# Side-chain replacements in a minibinder against a bacterial clan AA aspartic protease

The target was a bacterial clan AA aspartic protease with this sequence: MGITYTTIRVRNPIEGTEPEEVEVKVDTGATMLVLPEEVVRRHRFPEVRRQTVMYADGRRAEKRVVGAVEVEVLGRKGWFEAVVEEKKDYGLLGAIVLEALDLIVEPRTKGLYPNPRSPEMPMAEIE

The starting minibinder had this sequence: SFLKELDEEEKKTDNKFIKRLVKLYKKLIRLEIKEGKSEKEIRSAINVAKKYLRVVRRKIERGELNKLNQ

Modelled complex:
Amino acid sequence: MGITYTTIRVRNPIEGTEPEEVEVKVDTGATMLVLPEEVVRRHRFPEVRRQTVMYADGRRAEKRVVGAVEVEVLGRKGWFEAVVEEKKDYGLLGAIVLEALDLIVEPRTKGLYPNPRSPEMPMAEIE
Amino acid sequence: SFLKELDEEEKKTDNKFIKRLVKLYKKLIRLEIKEGKSEKEIRSAINVAKKYLRVVRRKIERGELNKLNQ
């Protein structure tokens, strides 16, 4: 089994920026969405706070948090806040987005797919 | 009326972060309505917003909002 990277689409819903495809690592151990700083700049996501984050090794850092970020992935859409990553050119898709959009990470393959039986997001989003 | 559903999630806590998120989601949903999105799209946005608020609330209560796996 490997680490899963996937593509999400992001935009600034307030500014109405054009959607951008962003590579993210699917990471159930991370809580928040994480976006590269260059993506944040291109979409002019405003800073809403700074937040102390804790890494798996116990290190702590203060990071910028921006929002709202419109995220579309696997046909599901929502608005979230994101931690700004200043060093990497890929993001993280964390537990908040996975749970809010009811996305399933396959235990073996680590592939990502939408829960077809989501009572809060009807399966038939086709009109 | 569906904006009232977000008020119900807000009432579950006094957390100022949740209250700010509710205000933001109401603004975004109003924008979607102004843009002529379908009733199905608006319902979906509300359902995701409610789920997001619940997940964030639980993460805050568990002290888990600050975790990154890097």

All structures and effects described here came from computation, not from experiment.

## Helix 2 and the target's Trp79

The first step paired two replacements, E32D and K40E. The binder's Glu32, in helix 2, lay against the target's Trp79 and formed a salt bridge with its Lys77, close to the like charge of its Glu70. Lys40, in the binder's helix 3, had no lasting contact. The variant was predicted to bind about as avidly as the starting design, which remained the baseline. The shorter Asp32 still touched Trp79 but left both charged neighbors, so lost attraction and relieved repulsion may have cancelled.

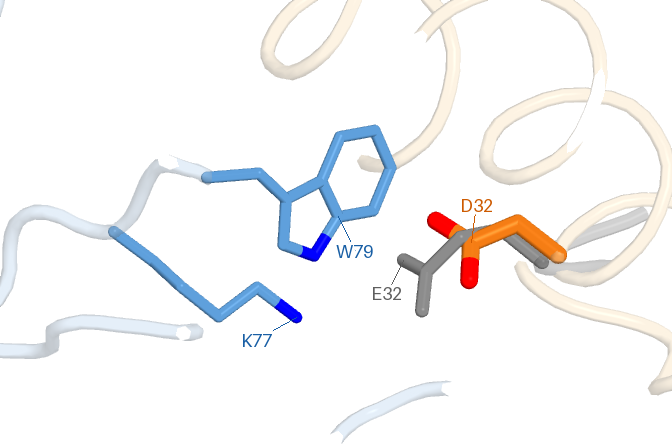
E32D is shown with the old side chain in gray, the new one in orange, and the target's Lys77 and Trp79 in blue. Each close-up shows one of several predicted models, with close polar atoms joined by dashes; some don't hold up in repeat predictions, and the text doesn't count them.

L28G removed a helix 2 side chain that rested against the target's Pro13, Ile14 and Trp79. With this replacement, the binder was expected to bind less tightly. Glycine hardly reached Trp79, and the binder's Ile29 and Glu32 also lost contact with that ring. The leucine probably supplied nonpolar bulk that seated this stretch of helix, and it was kept.

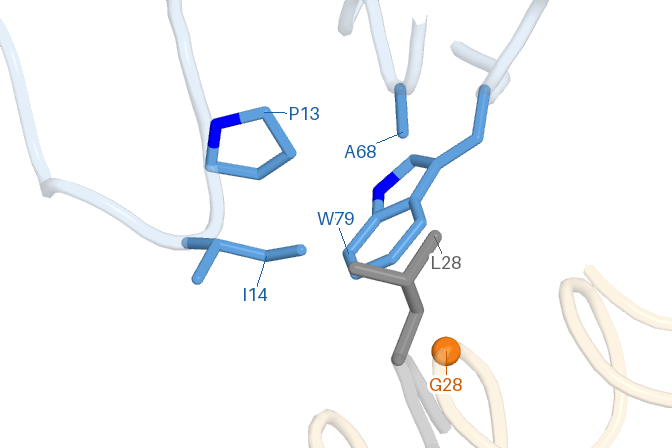
L28G is shown with the target's Pro13, Ile14, Ala68 and Trp79.

## The C-terminal loop

L65F altered the binder's C-terminal loop, where Leu65 touched the target's Met32 and made a backbone hydrogen bond to its Gln51. Predicted recognition of the target improved over the baseline. Phe65 kept both interactions and also lay against the target's Arg49, Gln51 and Ile96, suggesting that the broad ring covered surface that leucine could not. L65F was carried forward.

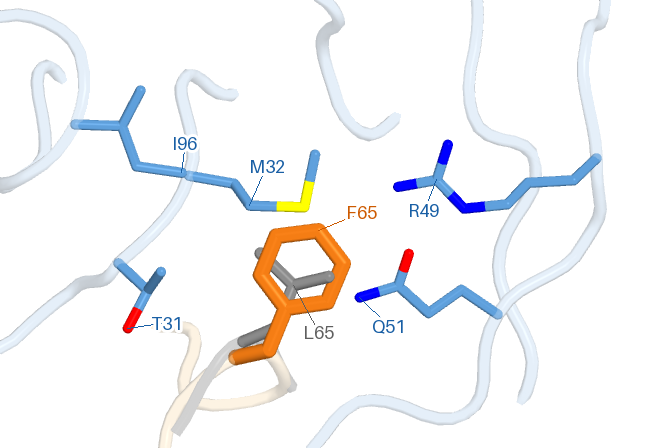
L65F is shown among the target's Met32, Arg49, Gln51 and Ile96.

Q70S shortened the binder's terminal residue, which touched the target's Gly29. It had an essentially neutral influence on modelled binding and was not retained. Ser70 kept that contact and added a hydrogen bond to the target's Asp27, perhaps worth little at a chain end where water competes for polar groups.

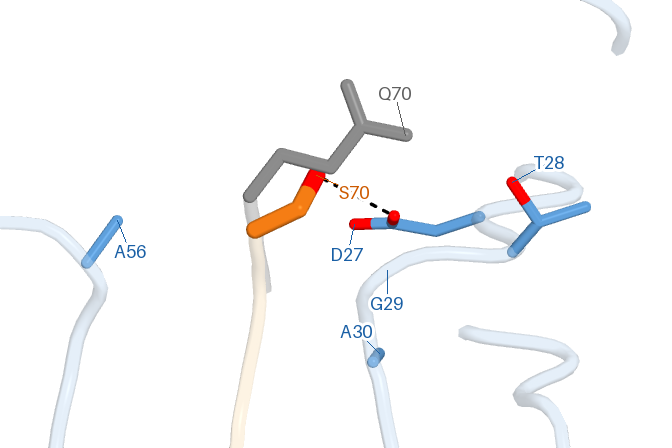
Q70S is shown near the target's Asp27 and Gly29.

N66I changed a loop residue whose backbone was hydrogen-bonded to that of the target's Met54. The calculation placed it about level with the baseline, and Asn66 stayed. Ile66 preserved the bond and reached the target's Thr31, Met32, Gln51 and Val53, but the binder's Phe65 left Met32 and its Val56 left the target's Ile96. Packing seemed to have been redistributed with no net benefit.

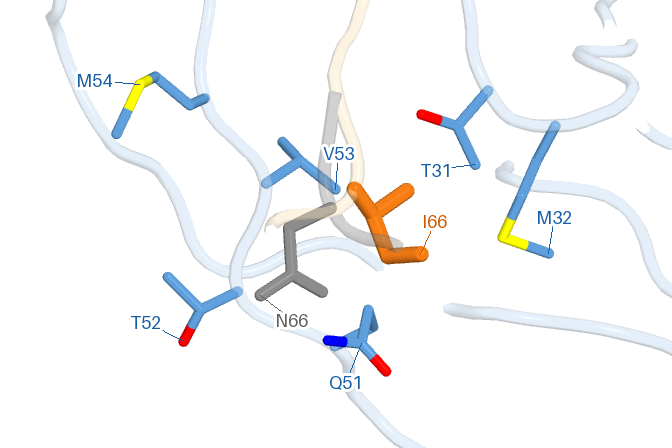
N66I is shown with the target's Thr31, Met32, Gln51, Val53 and Met54.

The next step combined F65D and Q70Y. The binder's Phe65 had covered the target's Met32, Arg49, Gln51 and Ile96, while its Gln70 touched the target's Gly29. The likely effect was that binding became neither stronger nor weaker, and the pair was set aside. Asp65 held only hydrogen bonds to Gln51, whereas Tyr70 met the target's Val34, Glu85, Lys88 and Leu92 and hydrogen-bonded to Glu85. One ring may have compensated for the other, though neither replacement was tested alone.

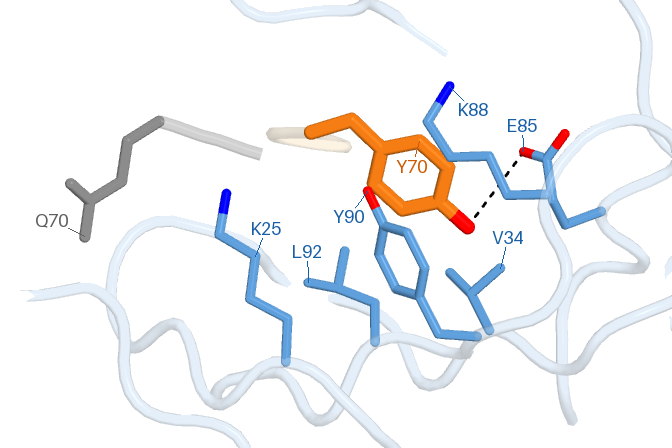
Q70Y is shown near the target's Val34, Glu85, Lys88 and Leu92, with the old binder laid onto the new pose.

## The two contact helices and the loop tip

Y52F removed the hydroxyl from a helix 3 tyrosine that lay against the target's Phe80 and Ile96 and hydrogen-bonded to the backbone of its Glu81. This binder was predicted to bind about as avidly as the baseline and was not adopted. Phe52 kept both nonpolar contacts without the hydrogen bond, which therefore appeared dispensable.

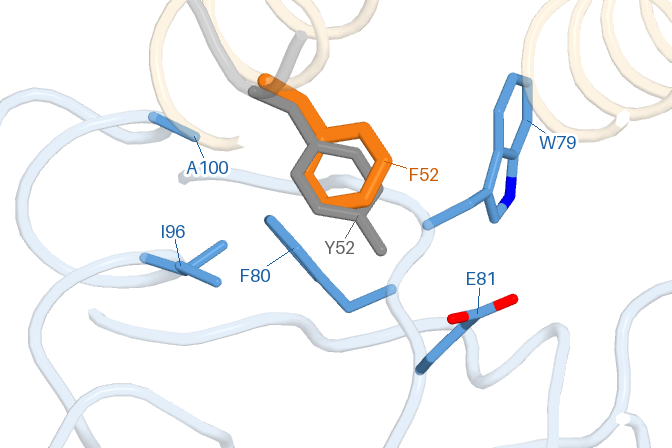
Y52F is shown beside the target's Phe80, Glu81 and Ile96.

Q70N trimmed one carbon from the binder's glutamine next to the target's Gly29. The binder was expected to bind about as tightly, so the baseline stood. Asn70 moved to the target's Tyr55 while the binder's Asn69 took over Gly29, suggesting that the tip had several comparable resting places.

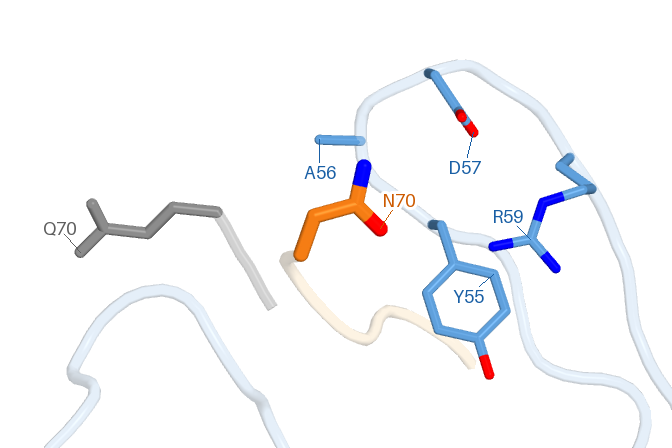
Q70N is shown near the target's Tyr55, Ala56 and Asp57, with the old binder laid onto the new pose.

I29N put a polar amide in helix 2, where isoleucine had leaned on the target's Trp79. Computed recognition was poorer than in the baseline, and Ile29 was kept. Asn29 only grazed the ring. An amide is costly to strip of water and probably made a poor substitute for hydrocarbon against tryptophan.

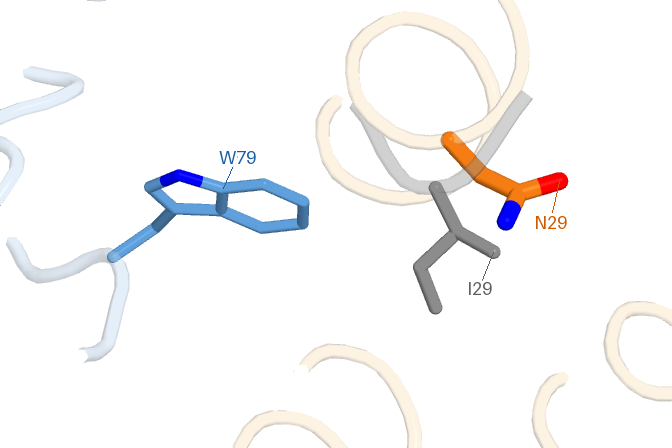
I29N is shown next to the target's Trp79.

Y52R placed a positive charge where the binder's tyrosine met the target's Phe80, Ile96 and Glu81 backbone. It strongly disfavored predicted binding and was dropped. The complex could not be modelled reliably, so arginine's contacts were unknown. A long, charged side chain plausibly suited this largely nonpolar site badly.

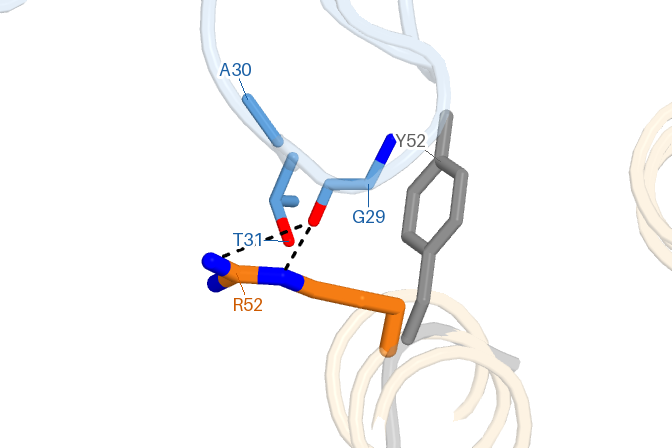
Y52R is shown with the target's Gly29, Ala30 and Thr31, with the old binder laid onto the new pose.

F17I and I46V came in one step. Phe17, in the binder's helix 2, touched the target's Arg49 and Glu81, while Ile46, in helix 3, made no consistent contact. The calculation placed the pair above the baseline, and both were carried forward. Ile17 touched only Arg49, and Val46 still had no regular partner. Farther away, the binder's Asn69 gained the target's Gly29 and Ala30, and its Gln70 gained the target's Leu92. The binder may have settled differently, but the local contacts did not explain the gain, and neither replacement could be credited alone.

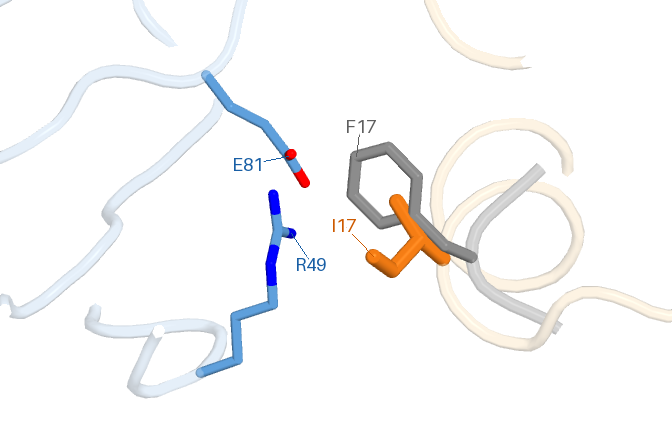
F17I is shown with the target's Arg49 and Glu81.

N47H changed a helix 3 residue that only brushed the target's Pro122, Met123 and Ala124. Binding was likely to be neither stronger nor weaker, and Asn47 stayed. His47 rested on the target's Met121, a contact apparently too peripheral to matter.

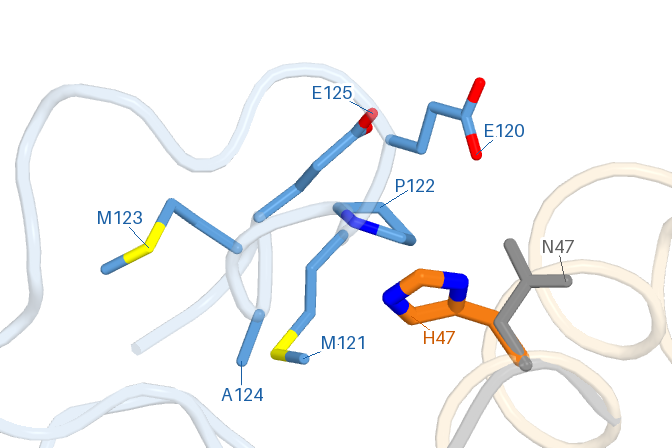
N47H is shown along the target's segment from Glu120 to Glu125.

L28T put threonine in place of the helix 2 leucine that spanned the target's Pro13, Ile14 and Trp79. This binder was predicted to bind far less avidly than the baseline and was discarded. Thr28 still touched Pro13 and Trp79, but Ile14 passed to the binder's Leu31. Like glycine, threonine offers less nonpolar surface and favors helices less than leucine, which may account for both losses, although the modest contact changes did not explain the size of this one.

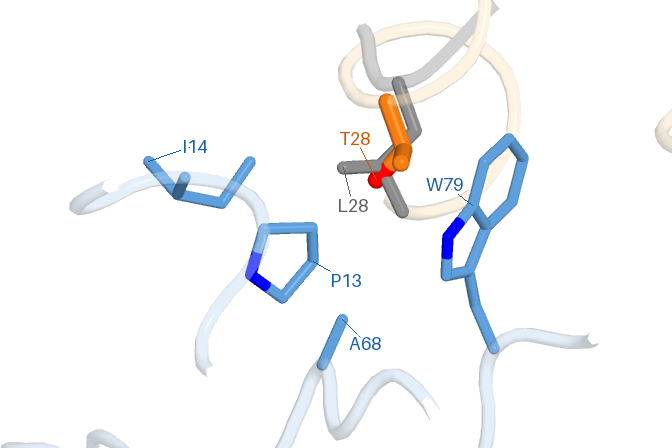
L28T is shown with the target's Pro13, Ile14, Ala68 and Trp79.

N69S altered a loop residue that hydrogen-bonded to the target's Asp27 and touched its Gly29 and Ala30. The influence on modelled binding was roughly neutral, leaving the baseline unchanged. Ser69 lost Gly29 but kept the other interactions, so a smaller polar group seemed sufficient.

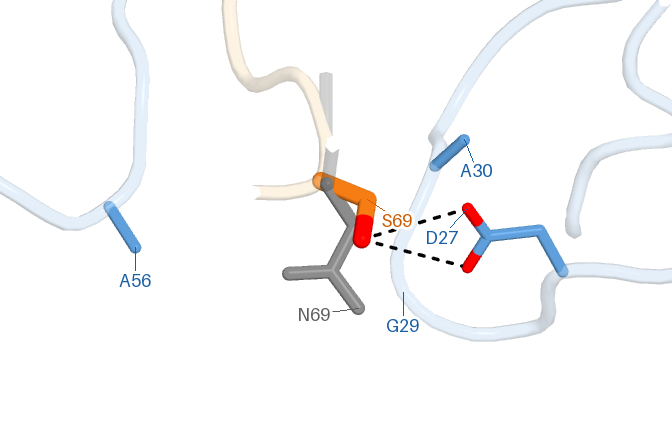
N69S is shown near the target's Asp27, Gly29 and Ala30.

Y25F took the hydroxyl from a helix 2 tyrosine that lay against the target's Trp79 and hydrogen-bonded to its backbone. Predicted recognition was about equal to that of the baseline, and Tyr25 stayed. Phe25 lost the bond but still met Trp79, implying that the ring contact was enough.

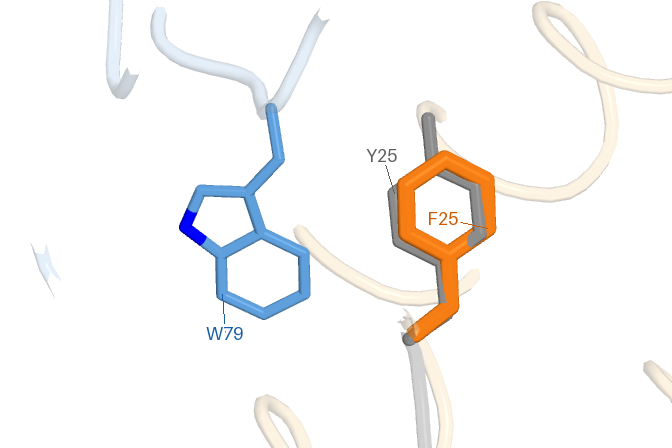
Y25F is shown beside the target's Trp79.

## Helix 3 and the edges of the interface

Y52T put a small side chain in place of the binder's tyrosine, which by then touched the target's Phe80, Ile96 and Ala100 and bonded to its Glu81 backbone. The calculation placed the variant above the baseline, and it was carried forward. The new threonine touched only Phe80, while the binder's Lys59 gained a salt bridge to the target's Glu99. A compact, uncharged residue may have let helix 3 sit more comfortably. The contacts alone did not explain the gain, since the same bridge had appeared with Y52F and Y25F without benefit.

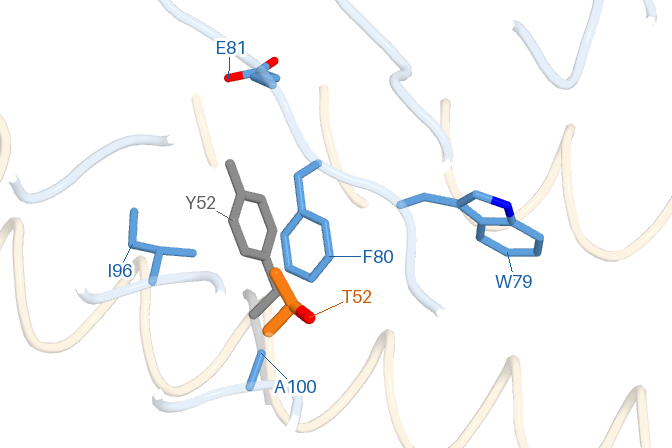
Y52T is shown with the target's Phe80, Glu81, Ile96 and Ala100.

L31W and K51M were tried together. The binder's Leu31, in helix 2, skimmed the target's Pro13 and Ile14, while its Lys51, in helix 3, touched the target's Ala100 and hydrogen-bonded to the adjacent Glu99 backbone. The likely effect was no real change in binding strength, and neither was kept. Trp31 scarcely reached Ile14, and Met51 kept Ala100 while exchanging the hydrogen bond for contact with the target's Ile126, possibly an even trade.

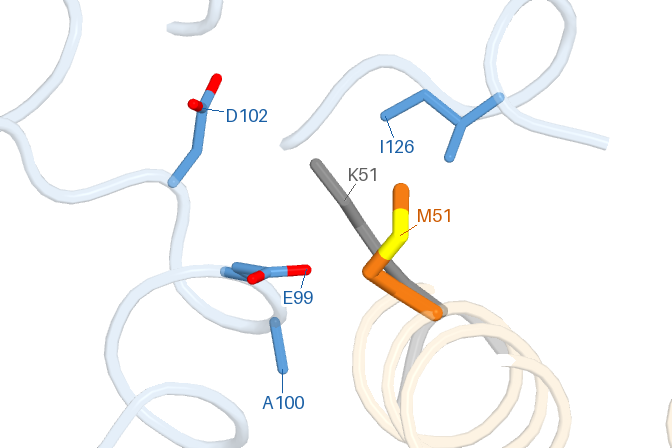
K51M is shown near the target's Glu99, Ala100 and Ile126.

Q70M made the binder's terminal side chain, then resting on the target's Tyr55, nonpolar. The variant was predicted to bind about as avidly as the baseline, which was retained. Met70 made only glancing contact with the target's Asp27, Gly29 and Ala56, again suggesting a permissive chain end.

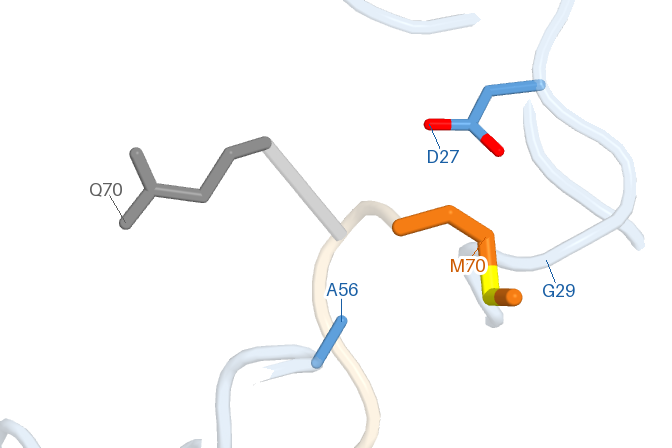
Q70M is shown near the target's Asp27, Gly29 and Ala56, with the old binder laid onto the new pose.

R43L replaced a helix 3 arginine that had no persistent partner on the target. The binder was expected to bind about as tightly, and Arg43 stayed. Leucine found no partner either, although the binder's Val48 gained contact with the target's Met121. Position 43 probably lay outside the working interface.

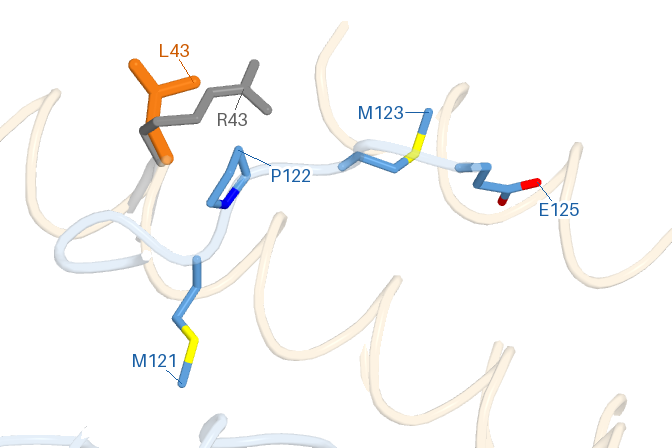
R43L is shown with the target's Met121, Pro122, Met123 and Glu125.

## The interface as a whole

The best design carried F17I, I46V, Y52T and L65F. Its interface was modelled with confidence, and it was predicted to bind far better than the starting design.

Its sequence was: SFLKELDEEEKKTDNKIIKRLVKLYKKLIRLEIKEGKSEKEIRSAVNVAKKTLRVVRRKIERGEFNKLNQ

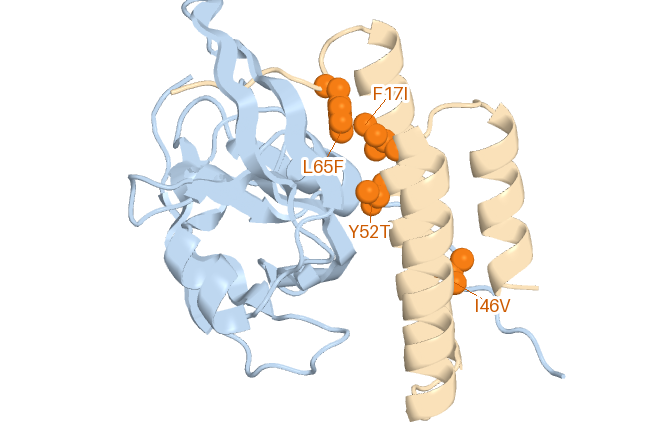
The whole final complex is shown with the target in pale blue, the binder in pale orange, and the side chains that differ from the start as orange spheres.

The predictions favored nonpolar cover for the target's Trp79 and its neighbors Pro13 and Ile14, supplied by leucine at binder position 28, isoleucine at 29 and either tyrosine or phenylalanine at 25. Facing the target's Phe80, they favored an uncharged residue at 52, with threonine ahead of both aromatic rings. In the loop, they preferred phenylalanine to leucine at 65, against the target's Met32, Arg49, Gln51 and Ile96, while binder positions 66 and 68 paired through their backbones with the target's Met54. The binder's Ile17 and Val46 were supported only as a pair.

Binder positions 43, 47, 69 and 70 tolerated the replacements tried, and individual side-chain hydrogen bonds seemed to matter little. The changes to avoid, according to the predictions, were small or polar residues at 28, a polar amide at 29, and a long, charged side chain such as arginine at 52.